# Fitting a helical minibinder to a YqcC-like domain

This site poses a problem of mixed chemistry. Aromatic rings and methionines offer nonpolar surface, but they sit among arginines and loop backbone groups that need either water or a polar partner. A binder has to cover the former without stranding the latter. The target is a YqcC-like domain-containing protein from Pseudomonadota, and the binder is a 64-residue miniprotein that meets it mainly through its first helix.

Target sequence: MSSSQNVRLLLQQLQQELQAKNMWSALPPDDEAMNSTAPFCCDLMAFESWLQWLFIPRMQAIIDARATLPNSCAIQPMAEMAFREYSINTDSLVTLLGKLDNAINALDYDV

Starting binder: SEKIREEIKILKYQYNFGKDSYWLNYQYLKIKGEAGITEEEVEKDLKDMEEDFEKKLKKLEAKL

In silico complex, binder last:
Amino acid sequence: MSSSQNVRLLLQQLQQELQAKNMWSALPPDDEAMNSTAPFCCDLMAFESWLQWLFIPRMQAIIDARATLPNSCAIQPMAEMAFREYSINTDSLVTLLGKLDNAINALDYDV
Amino acid sequence: SEKIREEIKILKYQYNFGKDSYWLNYQYLKIKGEAGITEEEVEKDLKDMEEDFEKKLKKLEAKL
């Protein structure tokens, strides 16, 4: 399995986990939130909405286009902060995002 | 104090997340042929975000 296919598999698992925890929504964020470039997930949309509507589909599009994925990713700490006040158990989500961080940071581009 | 150390932790997480989100959006728009800015402008925006982060960090650290 190539390193980019490992990232693809983890993205699919992330979607499944969000769906299983009822954190997957049919209602997208508004256009202002979707188009924002500000450093902030928390100000314009919930962290799980960012995962669903931006992170997962955009990462998948990059993989599908065979373009360069980021080689530096630190999403797990943000997930720990964003989910700490949630009433449901999010440990599996945080663990999965840590696996995604590691997989992305370990990407090695052929020369 | 513990409150200030927590604020520093949050600031660091928000900064790193903002960089990742910005870079992801730029790469996505490039693939669609819809990127409206250059690599040079992206580098400047990321540098500006870093400078803003460092200012805020130093202010919080001074309160320790």

All structures and effects described here are computed from models of the interface, not measured. Each variant is compared with the incumbent, the best design up to that point. Changed residues belong to the binder, and the residues they touch belong to the target.

## The Ala74 loop and the Ile62 helix

Asp20Gly removes a side chain that hydrogen-bonds to the backbone of the target's Ala74. The variant is predicted to bind about as well as the starting design, which stays the incumbent. Its placement on the target is uncertain, however, so this is weak evidence that the hydrogen bond is dispensable.

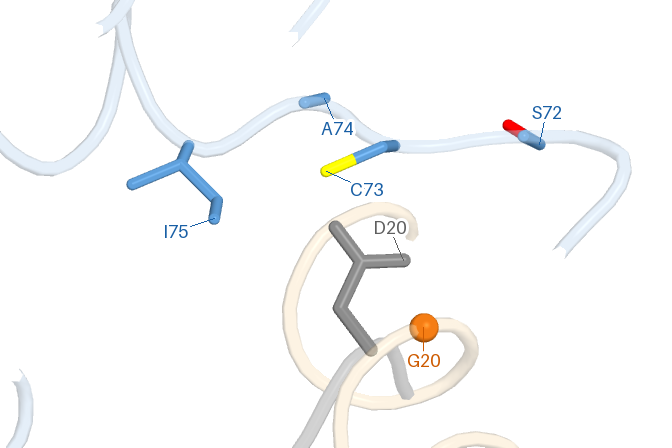
Asp20Gly beside target Ser72, Cys73, Ala74 and Ile75, with the old side chain in gray, the new residue in orange and the target's residues in blue. Dashes in these pictures mark polar contacts in a single prediction; the description keeps to bonds found in a majority of the models.

Ile31Leu alters a residue resting against the target's Ile62, Ala65 and Ala67. Predicted binding is essentially unchanged, so Ile31 stays. Leucine keeps Ile62 and Ala65 and trades Ala67 for Ala61, suggesting that either aliphatic shape can cover this patch.

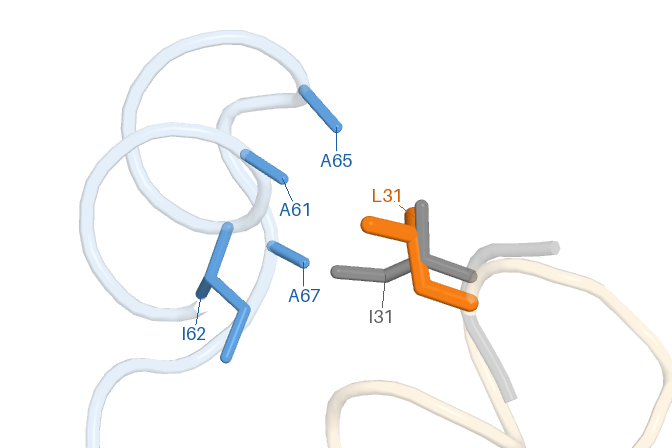
Ile31Leu with target Ala61, Ile62, Ala65 and Ala67.

## Around Phe40 and Phe55

Gly18Asp adds a charged side chain where the binder only grazes the target's Pro39 and Phe40. This variant is predicted to bind worse and is dropped. It has no reliable modelled position, but a carboxylate would plausibly be crowded and poorly hydrated beside those rings.

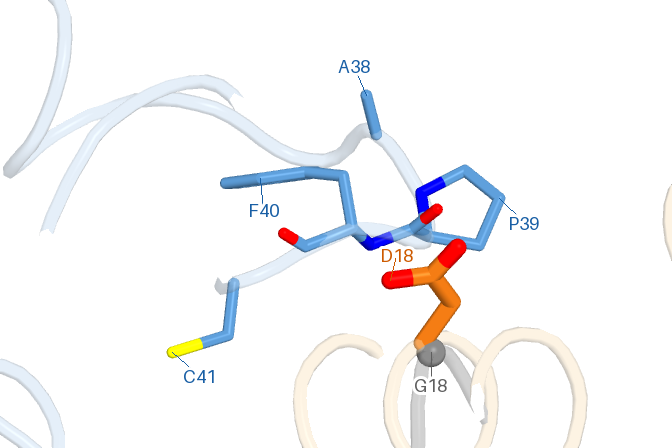
Gly18Asp laid onto the incumbent's pose, near target Ala38, Pro39, Phe40 and Cys41.

Leu24Glu replaces a side chain nestled against the target's Phe55, Arg58 and Met59. It is predicted to bind worse, and leucine stays. The model cannot place this variant with confidence. Although Arg58 might look like a salt-bridge partner, the cost of burying charge against phenylalanine and methionine probably outweighs any attraction.

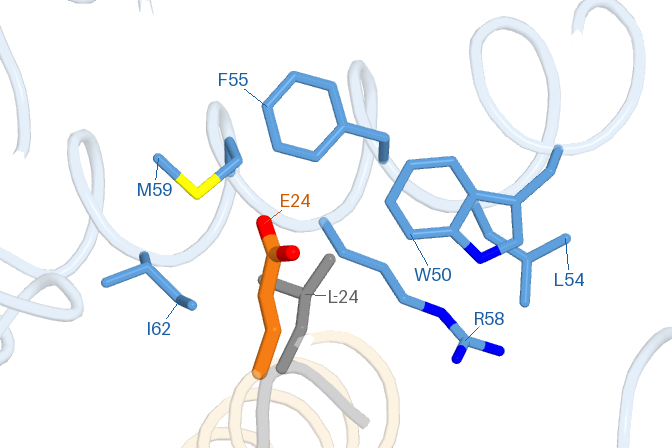
Leu24Glu laid onto the incumbent's pose, among target Trp50, Leu54, Phe55, Arg58, Met59 and Ile62.

Gln14Val changes a residue that just brushes the target's Pro39. The prediction comes out level, and the change is not kept. Valine does pack against Phe40 and Met78, so the new contacts alone do not explain the result.

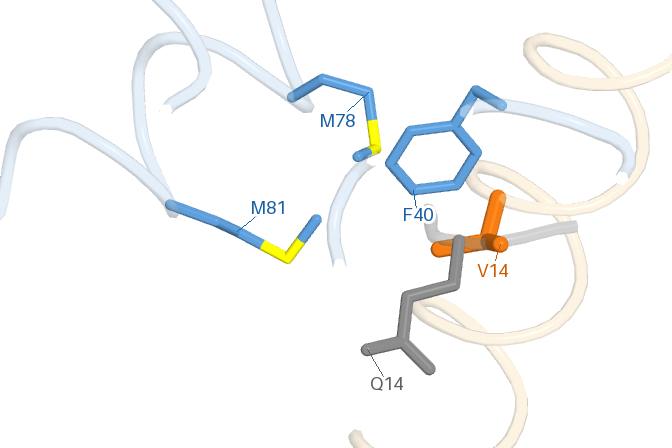
Gln14Val with target Phe40, Met78 and Met81.

## From Pro70 to Met81

Asp20Ser returns to the residue that hydrogen-bonds to the target's Ala74 backbone. The variant is predicted to bind better and becomes the incumbent. Serine bonds to the backbone of both Ser72 and Ala74. Elsewhere, binder Phe17 gains Ile75 and loses Phe40, while binder Leu24 reaches Trp50.

A small, neutral hydroxyl probably satisfies this loop at a lower desolvation cost than aspartate. That would also fit the tentative tie with glycine, which sheds the charge but offers no side-chain bond.

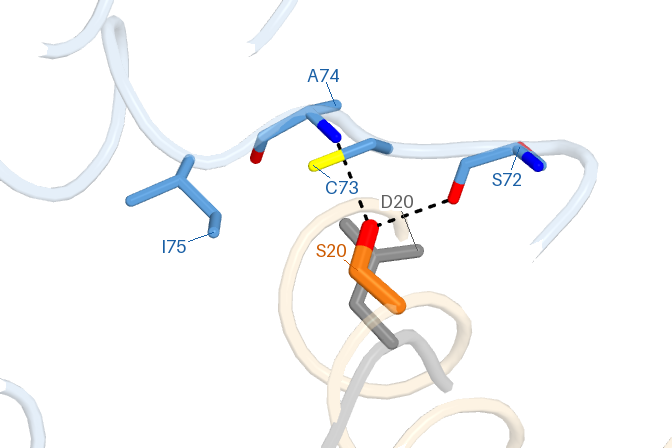
Asp20Ser beside target Ser72, Cys73, Ala74 and Ile75.

Tyr13Val shrinks a residue lying on the target's Pro77 and Met81. It is predicted to bind better, so Val13 is carried forward alongside Ser20. Valine keeps both partners and adds Met78. A compact, branched side chain seems to fit between the proline and methionines more snugly than a long, flat ring.

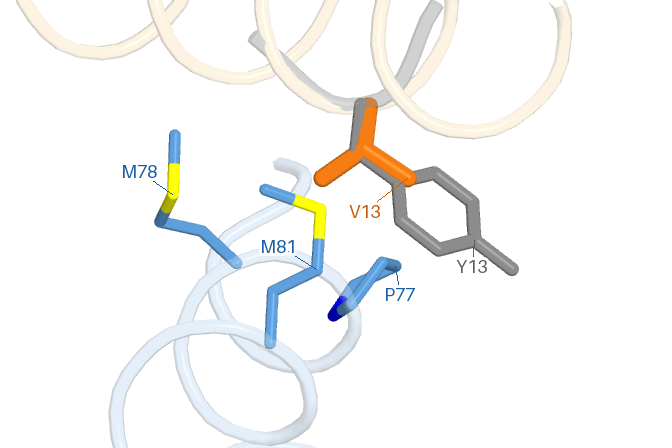
Tyr13Val with target Pro77, Met78 and Met81.

Trp23Ile replaces an indole that leans on the target's Leu69 and Pro70 in the incumbent. The result is a design predicted to bind better, and it takes over. Isoleucine itself retains only Pro70, but other contacts shift. Binder Phe17 regains Phe40, Ser21 meets Trp50, and Leu24 exchanges Trp50 for Pro70. Binder Gln14 loses a contact with Phe40, and Ser20 loses its bond to Ser72.

Removing bulk may let the helix settle differently, though this mix of gains and losses points to no single cause.

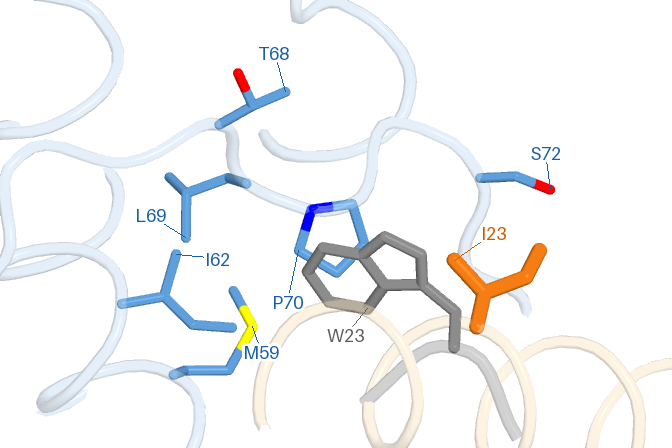
Trp23Ile with target Met59, Ile62, Thr68, Leu69, Pro70 and Ser72.

## Arg58, Trp50 and the Thr68 loop

Tyr28Phe takes the hydroxyl off a ring that lies against the target's Arg58 and Ala61. Predicted binding holds steady, and the incumbent keeps tyrosine. Phenylalanine touches the same residues, which suggests that the ring supplies the contact and the hydroxyl adds little.

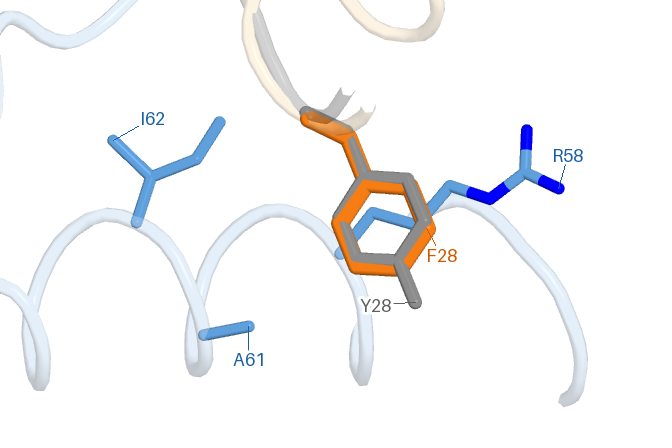
Tyr28Phe with target Arg58, Ala61 and Ile62.

Ser21Ala also removes a hydroxyl, this time from a residue against the target's Trp50. The two designs are predicted to bind similarly, so serine remains. Alanine keeps Trp50 and adds Phe40. A small side chain appears to suffice here, whether polar or not.

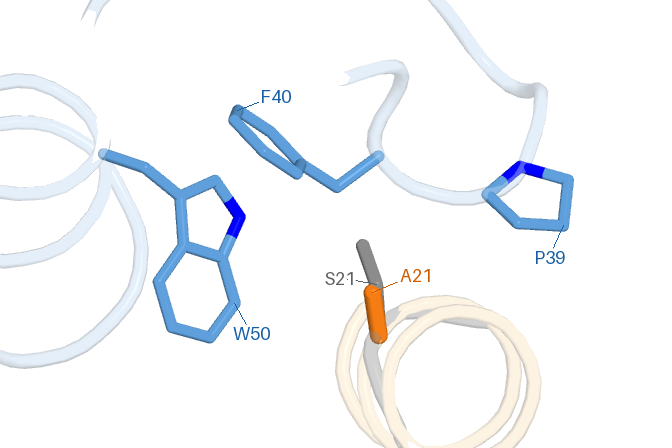
Ser21Ala with target Pro39, Phe40 and Trp50.

Asn25Gln lengthens an amide that hydrogen-bonds to the target's Arg58. It makes no appreciable difference to predicted binding and is set aside. Glutamine loses the bond and only skims Ser36 and Arg58, while binder Asn16 picks up Ala74. The bond may be worth little in competition with water, or the new contact may offset its loss.

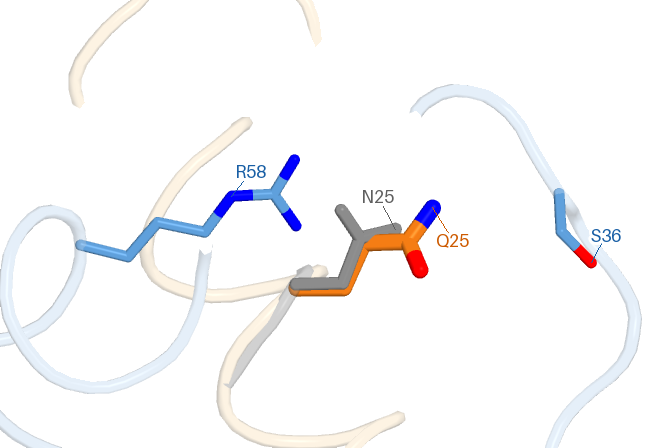
Asn25Gln with target Ser36 and Arg58.

Gln27Tyr puts an aromatic ring at a position that now touches the target's Pro70. This variant is predicted to bind better and replaces the incumbent. Tyrosine spreads across Thr68, Leu69 and Pro70. Binder Ile23 and Leu24 both let go of Pro70, and binder Asn16 gains Ala74.

Aromatic faces pack well against proline, and the ring probably covers this loop more fully than glutamine can. Since tryptophan at position 23 touched the same loop and was outdone by isoleucine, where a ring sits on the helix seems to matter.

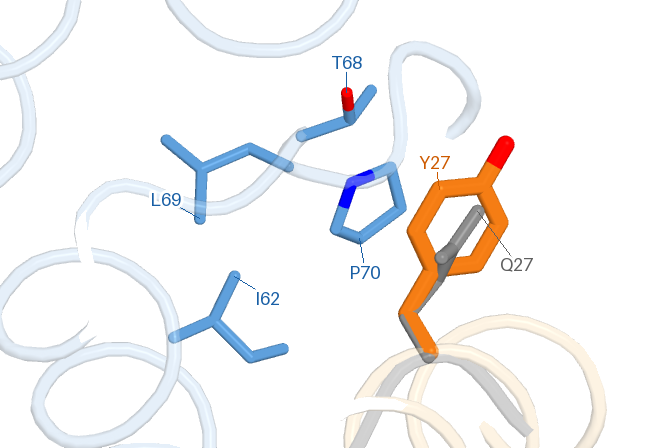
Gln27Tyr with target Ile62, Thr68, Leu69 and Pro70.

## The Phe47 pocket and the Pro77 helix

Phe17Met swaps out a ring surrounded by the target's Phe47, Trp50, Ile75 and Met78. The variant is predicted to bind on a par with the incumbent, so phenylalanine stays. Methionine keeps all those partners and adds Phe40. Binder Ser21 also packs against Phe40 and bonds to its backbone, and binder Leu24 regains Trp50. The pocket apparently accepts nonpolar bulk, aromatic or not, and the extra contacts bring no evident gain.

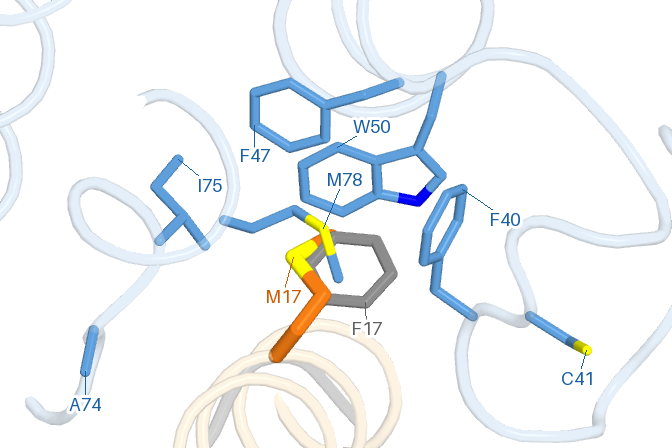
Phe17Met among target Phe40, Cys41, Phe47, Trp50, Ala74, Ile75 and Met78.

Asn16Met changes a polar residue resting on the target's Ala74. Predicted binding is much the same, and Asn16 is retained. Methionine extends to Pro77 as well, but that contact may be too peripheral to repay ordering a flexible side chain.

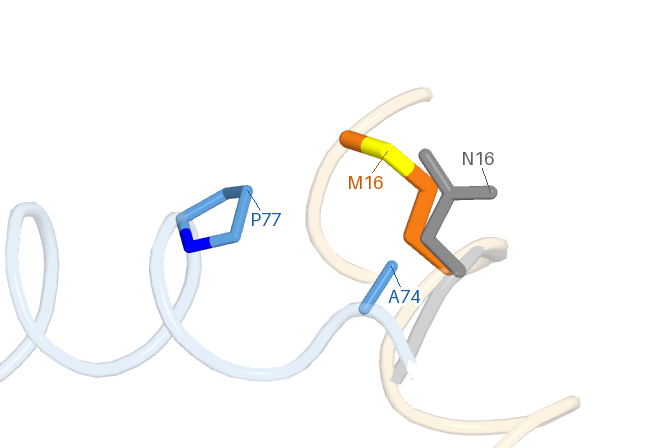
Asn16Met with target Ala74 and Pro77.

Tyr15Phe alters a residue with no consistent target contact. The variant is predicted to bind neither better nor worse and is not adopted. Phenylalanine finds no lasting partner either, as expected for a position outside the contact face.

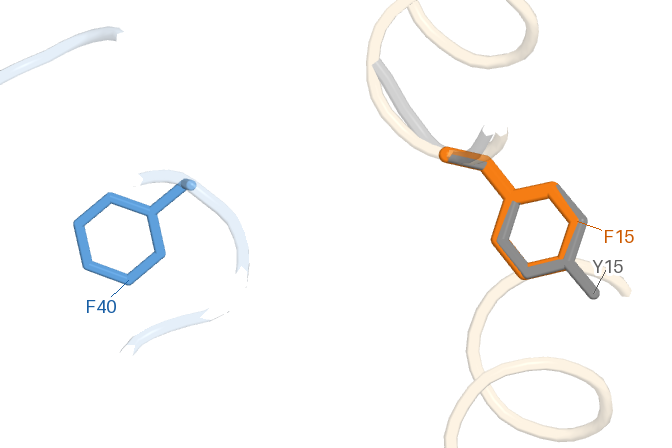
Tyr15Phe with target Phe40.

Glu6Leu removes a carboxylate that forms a salt bridge with the target's Arg84. Predicted binding stays about where it was, and glutamate remains. Leucine makes no persistent contact, so the bridge seems to contribute little, as is common for ion pairs at the wet rim of an interface.

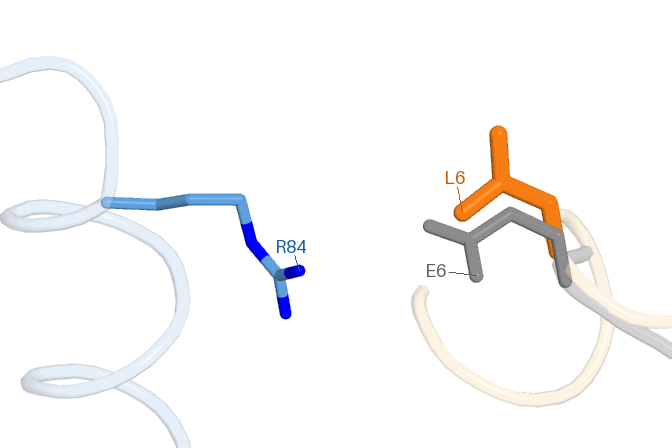
Glu6Leu with target Arg84.

## What this surface asks of a binder

The best design carries Tyr13Val/Asp20Ser/Trp23Ile/Gln27Tyr. It is predicted to bind far better than the starting design, and its interface is modelled with confidence.

Final binder: SEKIREEIKILKVQYNFGKSSYILNYYYLKIKGEAGITEEEVEKDLKDMEEDFEKKLKKLEAKL

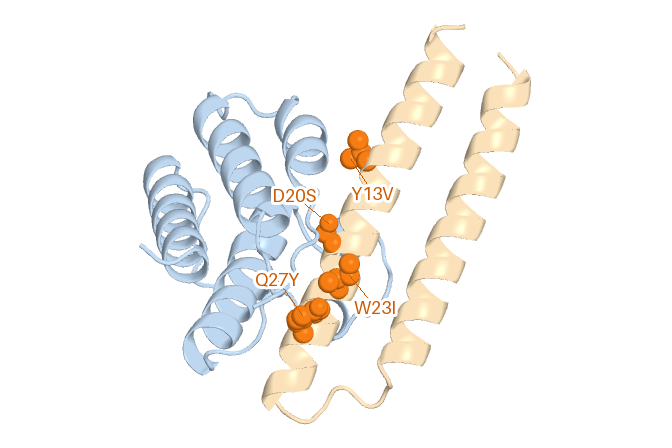
The final complex, with the target in pale blue, the binder in pale orange and the side chains that differ from the start as orange spheres.

The predictions favor a nonpolar stripe along the binder's first helix. Binder Ile10 and a compact Val13 cover the target's Met81, with valine also reaching Pro77 and Met78. Position 17 fills the pocket by target Phe47 and Trp50 with phenylalanine or methionine, and Leu24 sits against target Phe55, Arg58 and Met59. Further along, either ring tried at position 28 and either isoleucine or leucine at 31 suit the helix bearing target Ala61.

Along the target's loop, the models prefer a small, neutral hydrogen-bonding residue at position 20, where serine bonds to the Ala74 backbone and packs against Cys73. They also favor tyrosine at 27, lying across Thr68 to Pro70, and isoleucine over tryptophan at 23, although Ile23 ends up without a steady contact of its own. Serine or alanine serves at position 21 beside target Trp50.

The polar links from binder Glu6 to target Arg84 and from binder Asn25 to target Arg58 can each be lost with little predicted effect, and extra nonpolar contact at 14 or 16 brings no clear benefit. What the predictions advise against is the bulky ring originally at 13 or 23 and, above all, an acidic side chain at 18 or 24, next to the target's nonpolar surface.